Researcher: The target is ribonuclease P protein component 4 from unclassified Candidatus Micrarchaeota: MQKRRDSKITIVVRERVEILLSEAHKIAKSNLVRAKRYIKLARRLAEKYRVRFTRVQKMHFCKKCNTPFVPGHNVKIGFDLRAHQIIYECKNCRAVIKFPYKKRKLHKQ

The starting nanobody, numbered sequentially like the target, is: EVQLVESGGGLVQTGDSLRLSCAASGSFSLFNTPAWFRQAPGKQRELVARVISFDITEYADFAKVRFTISRDTAKQTVYLQMSSLRPEDTAVYYCAVRRLGKTYWGQGTQVTVSS

This is the structural model for those sequences.
Amino acid sequence: MQKRRDSKITIVVRERVEILLSEAHKIAKSNLVRAKRYIKLARRLAEKYRVRFTRVQKMHFCKKCNTPFVPGHNVKIGFDLRAHQIIYECKNCRAVIKFPYKKRKLHKQ
Amino acid sequence: EVQLVESGGGLVQTGDSLRLSCAASGSFSLFNTPAWFRQAPGKQRELVARVISFDITEYADFAKVRFTISRDTAKQTVYLQMSSLRPEDTAVYYCAVRRLGKTYWGQGTQVTVSS
């Protein structure tokens, strides 16, 4: 929960970032080059205005190569139960990205 | 702005199954995290299930075996399949979506499980 109100600029930037990420995912399988550009633009915009990505947003693209993740296509998702981590392996650049989780709260459908 | 409408509640007997639906109006994206909560009389609202990312879900301990959250992105609909219902599952069930730091709630649907 946020402790203070965002500025008007921050709200607009967050909305723009979400649009760019969404557009990247729409074309991730059909035009990877453009999809990566959209991710790169979203990251540049977030950096310029010092807007942090949400955890959910970070889980949807590769921070190393800007590939939007599409399960079953370009990312392998696994669990390290001992370390309490979700493990993402990007198939485009082979980067391994780890996300912590709380014990006993995660299931894959 | 996101508006949510739940349906599928009702009166059922112990052991029955029931499927709740939540229709979302407005934009429903991958970055919205849908969830179901419930509130029994005299108790605080509690999480039942939440989608975190793709098909990764978080369940309350009481729901892990008996309940399943799912979604149909084409229909902008979220489901809660409940099985082996018990009287202690009696509650108002709420659909919720978190978007850009805000949580949006439906009005709820009553589920009553009789002995």

All structures and binding outcomes here are computed, not measured.

Describe the change in predicted affinity resulting from S53V in the binder.

Modeller: Predicted affinity rises. In CDR2, S53 touches the target's M59 and hydrogen-bonds to its Y88. Valine gives up the bond but stays against M59, so a small nonpolar group seems more useful beside that methionine than a hydroxyl. This mutant becomes the template for further edits.

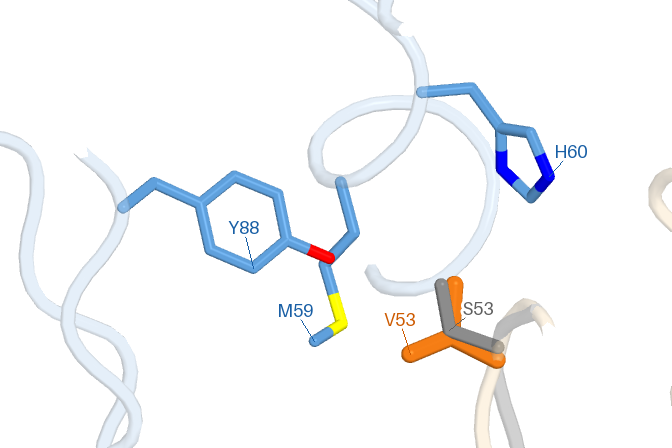
S53V with target M59, H60 and Y88, showing the old side chain in gray, the new in orange and target residues in blue. Only one of the repeated predictions is pictured each time, with dashes for its possible hydrogen bonds; the discussion ignores those that don't recur across predictions.

Researcher: Would F31Y with I56V be a step backward?

Modeller: Yes, predicted binding worsens. In CDR1, tyrosine keeps the phenylalanine's contacts with target L21, S22, Q57 and H60 and adds a hydrogen bond to the L21 backbone. In CDR2, the shorter V56 still reaches target F79 but loses I86, while binder V53 picks up Y88. The lost hydrophobic contact may outweigh the gains, though neither edit is isolated. The template stays.

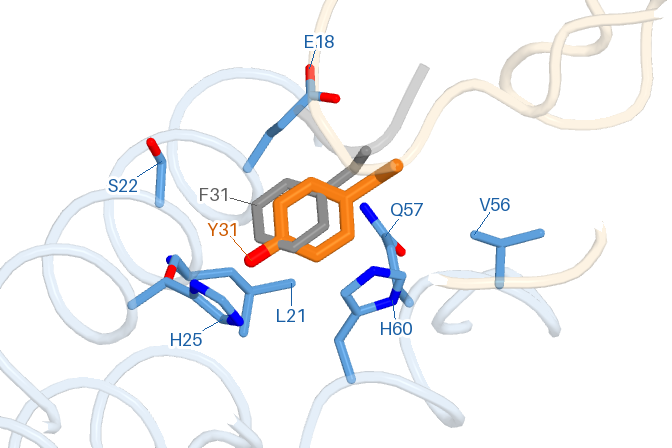
F31Y with target E18, L21, S22, H25, V56, Q57 and H60.

Researcher: How would F31I and D55N change engagement with the target?

Modeller: They sharply weaken predicted engagement, leaving no reliable pose, and are dropped. Isoleucine lacks the broad ring that F31 lays against the target's helices. In CDR2, D55 touches target K108 and bonds backbone to backbone with Q109, and asparagine removes its negative charge beside that lysine. Either change could be costly.

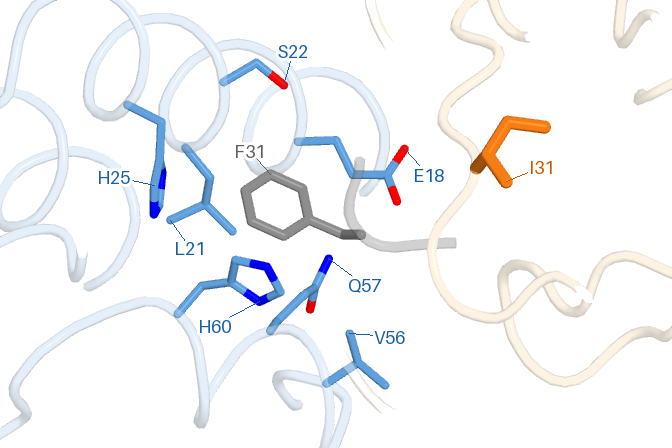
F31I laid onto the earlier design's pose, with target E18, L21, S22, H25, V56, Q57 and H60.

Researcher: Say we engineer in F54W, I56V and L100E. Gain, loss, or no real change?

Modeller: A large predicted loss, so the template stands. F54, in CDR2, sits among target H60, F69, P71, I77 and Y88. The mutant enlarges that ring, shortens the side chain facing F79 and I86, and puts a charge where CDR3's L100 rests against target R14. With no dependable pose, the contacts cannot say which matters.

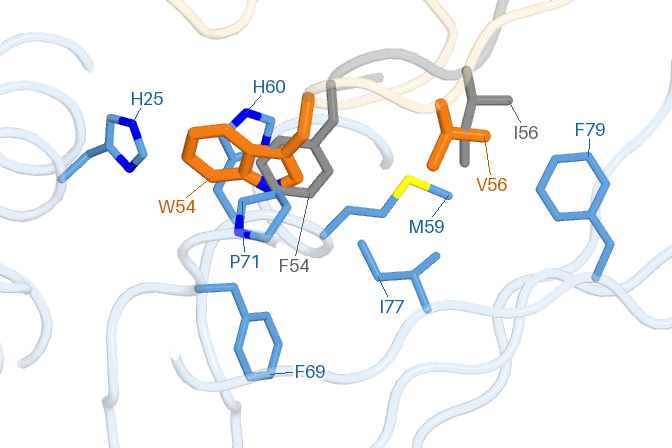
F54W and I56V with target H25, M59, H60, F69, P71, I77 and F79.

Researcher: What happens to predicted affinity with V53F?

Modeller: It falls steeply, and the binder can no longer be placed with confidence. As the only edit, V53F accounts for the loss. Valine fits against target M59, where there is probably too little room for a ring. The template keeps valine.

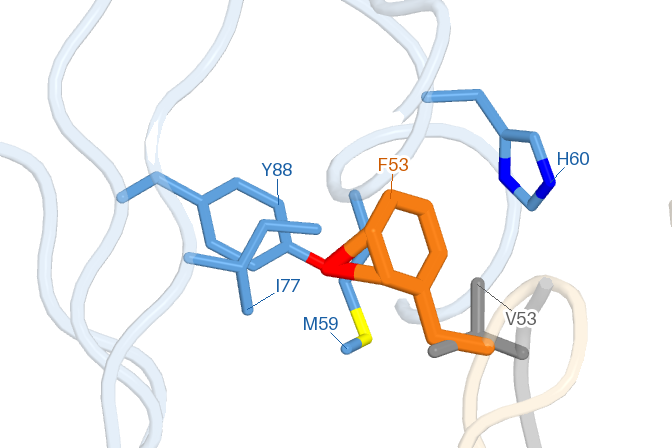
V53F with target M59, H60, I77 and Y88.

Researcher: Would S29N with L30I set the binder back?

Modeller: No, it is a predicted step forward, and both CDR1 edits join the template. Asparagine only grazes target E18, as serine does, and isoleucine meets target H25 and H60, as leucine does. These contacts don't explain the gain.

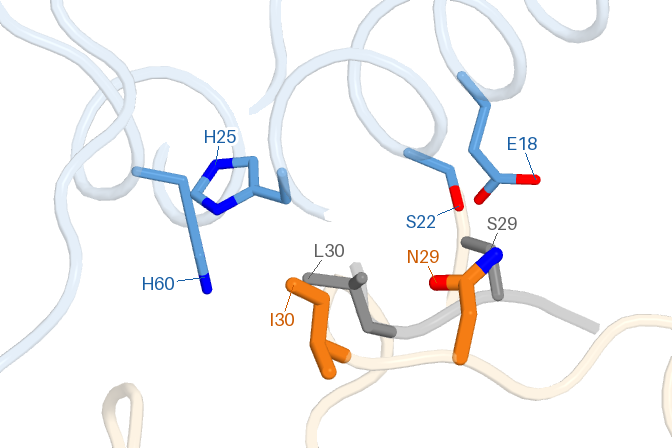
L30I and S29N with target E18, S22, H25 and H60.

Researcher: How would I30G and N32S affect engagement?

Modeller: They weaken it in the prediction and are not kept. Glycine loses target H25 and only brushes H60, while serine gives up N32's faint contact with target E18. Removing the side chain that covers the histidines is the likelier cost, and glycine may also loosen CDR1.

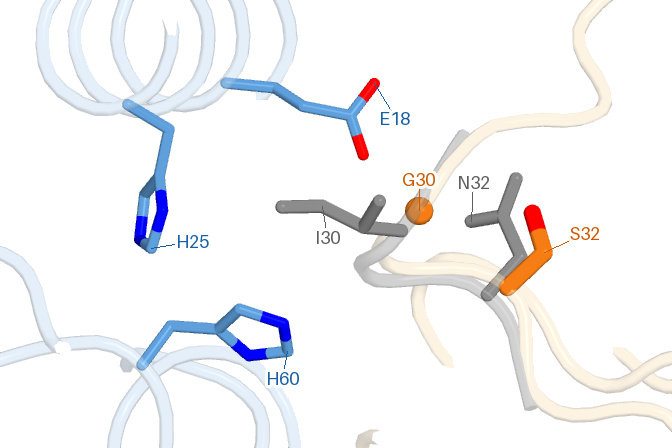
I30G and N32S with target E18, H25 and H60.

Researcher: Say we introduce T33V and F54L. Gain, loss, or no real change?

Modeller: A heavy predicted loss, with no trustworthy pose. T33, in CDR1, touches the target's V56, and valine keeps its shape but removes its hydroxyl. Leucine at 54 may be too small to fill the largely hydrophobic site around target F69, P71 and Y88. The two effects can't be separated, and the template is unchanged.

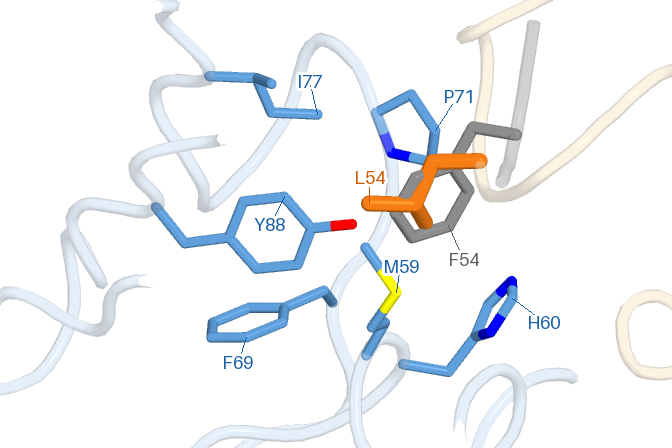
F54L with target M59, H60, F69, P71, I77 and Y88.

Researcher: Describe the change in predicted affinity from N32S with V53A.

Modeller: It rises, and this becomes the template. S32 has no lasting target contact, and A53 still touches target M59. Nearby, binder I52 gains M59, D55 gains Q109, and Y59 forms a backbone hydrogen bond with K105, while I30 loses H60 and F54 loses I77. A smaller residue at 53 may let CDR2 settle differently, but the credit belongs to the pair.

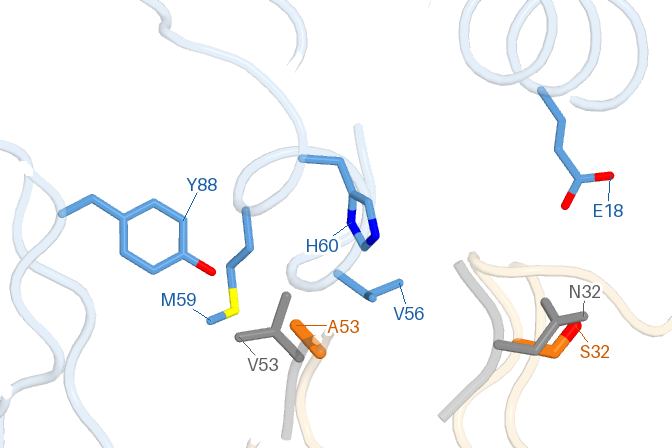
V53A and N32S with target E18, V56, M59, H60 and Y88.

Researcher: Would F31Y, A53V and R98T together be a step backward?

Modeller: No, predicted binding improves, and all three are carried forward. Y31 keeps the phenylalanine's contacts and now hydrogen-bonds to target H25 and the backbone of L21 and S22. V53 reaches target V56 as well as M59. Binder F54 regains I77, though Y59 loses its bond to K105. Position 98, in CDR3, makes no persistent contact either way.

The tyrosine's hydroxyl plausibly helps by finding polar partners beside its ring. That suggests the earlier loss with F31Y came from I56V, although the templates differ.

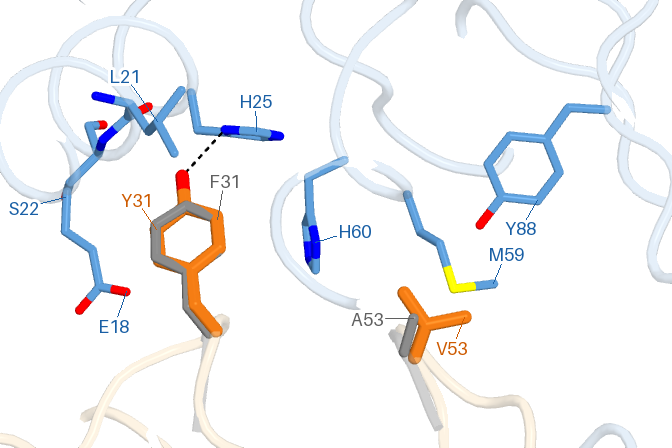
F31Y and A53V with target E18, L21, S22, H25, M59, H60 and Y88.

Researcher: What would N29R, Y31F and V53W do to engagement?

Modeller: They greatly weaken predicted engagement, no convincing pose emerges, and the template holds. The edits replace N29, which now hydrogen-bonds to target E18, remove Y31's hydroxyl, and put a bulky ring against target V56 and M59. Crowding at 53 is my main suspect, given V53F and the fact that earlier templates tolerate F31.

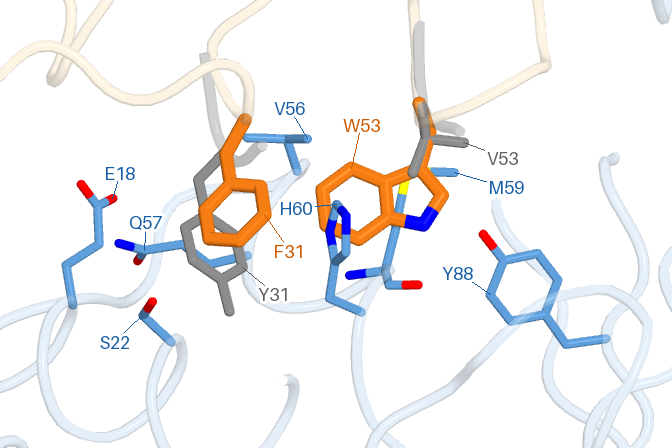
Y31F and V53W laid onto the earlier design's pose, with target E18, S22, V56, Q57, M59, H60 and Y88.

Researcher: Suppose we make Y31L and I56Q. Gain, loss, or no real change?

Modeller: A large predicted loss, with the pose uncertain, so neither is kept. Leucine has neither the ring nor the hydroxyl that Y31 presents to target L21, S22 and H25. Glutamine brings a polar amide to the hydrophobic F79 and I86. Both are plausible mismatches.

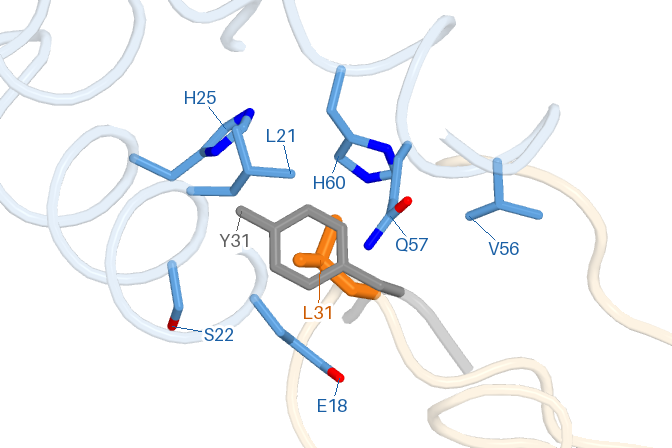
Y31L with target E18, L21, S22, H25, V56, Q57 and H60.

Researcher: How does predicted affinity respond to F54W alone?

Modeller: It holds about steady. Tryptophan keeps target H60, F69 and P71, gains H25 and loses I77, and its contact with Y88 becomes a hydrogen bond. The site apparently accepts either ring, which points to I56V or L100E in the earlier mutant containing F54W. The template retains F54.

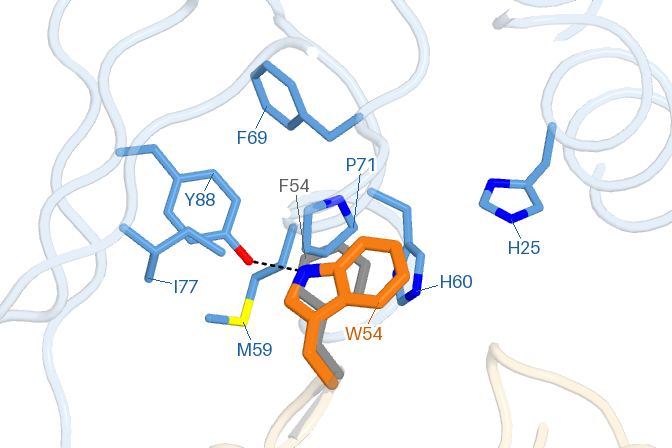
F54W with target H25, M59, H60, F69, P71, I77 and Y88.

Researcher: Would T33I with R99P be a step backward?

Modeller: Yes, predicted binding is far worse, with no credible pose, and both are discarded. R99, in CDR3, forms salt bridges with target E15 and E18. Proline removes that charge and constrains the backbone, which could be enough to explain the result. Replacing T33 with a larger, nonpolar residue beside target V56 may also contribute.

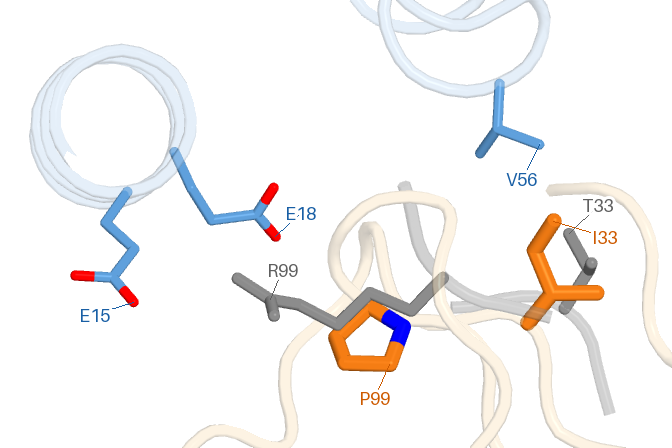
R99P and T33I with target E15, E18 and V56.

Researcher: How would R50W, F54S and I56L alter engagement?

Modeller: They weaken it greatly in the prediction, so the template stays. The binder shifts position. In CDR2, tryptophan removes R50's like charge near target R104 but only skims K102. L56 still meets target F79 and I86, while binder V53 loses the target's V56. S54 hydrogen-bonds to H60 but gives up the ring's contacts with F69, P71, I77 and Y88. Emptying that site seems the likeliest cause.

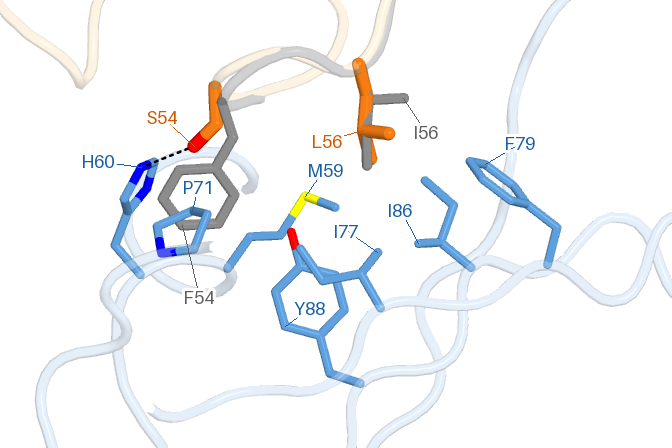
F54S and I56L with target M59, H60, P71, I77, F79, I86 and Y88.

Researcher: Say we engineer in I56N and L100V. Gain, loss, or no real change?

Modeller: A large predicted loss, without a reliable pose, and neither edit is kept. Asparagine is a poor chemical match for target F79 and I86, and valine may be too short to lie along target R14 as leucine does. Their separate effects are unknown.

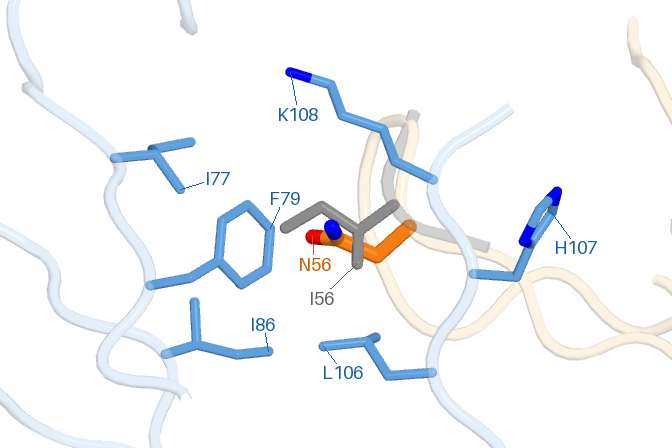
I56N with target I77, F79, I86, L106, H107 and K108.

Researcher: Which design is best overall?

Modeller: The template carrying S29N, L30I, F31Y, N32S, S53V and R98T. Its interface is modelled with confidence, and its predicted binding is far better than the starting nanobody's.

Its sequence is: EVQLVESGGGLVQTGDSLRLSCAASGSFNIYSTPAWFRQAPGKQRELVARVIVFDITEYADFAKVRFTISRDTAKQTVYLQMSSLRPEDTAVYYCAVTRLGKTYWGQGTQVTVSS

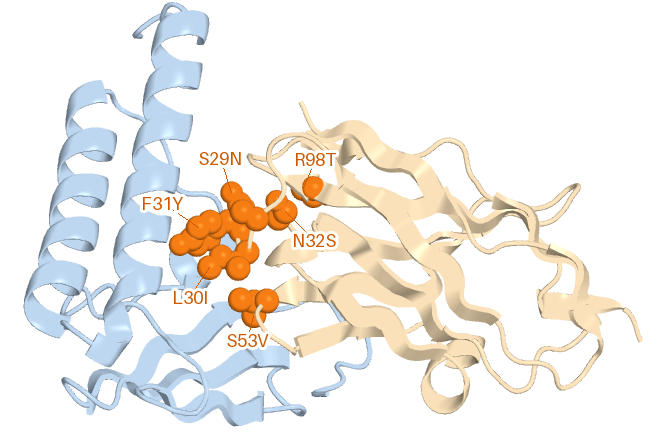
The final complex, with the target pale blue, the binder pale orange and side chains that differ from the start as orange spheres.

Researcher: What does this target want from a binder?

Modeller: The predictions favor two aromatic anchors. Binder position 31 lies against the target's helices, where tyrosine can add hydrogen bonds around L21, S22 and H25. Position 54 takes phenylalanine or tryptophan beside target H60, F69 and P71.

Around those, they favor a small nonpolar residue at 53 against target M59, isoleucine at 56 against F79 and I86, and a branched hydrophobic residue at 30 over H25 and H60. The best design also holds the target's E15 and E18 with R99, its R14 with L100, and its V56 with T33. Binder D55, T57, E58 and Y59 line the target's tail, with T57 bonding to the H107 backbone and E58 forming a salt bridge with R104.

The clearest thing to avoid is a bulky ring at 53. The predictions also disfavor nonaromatic residues at 31 or 54, shorter or polar ones at 56, glycine at 30 and proline at 99, though that evidence comes from combined edits.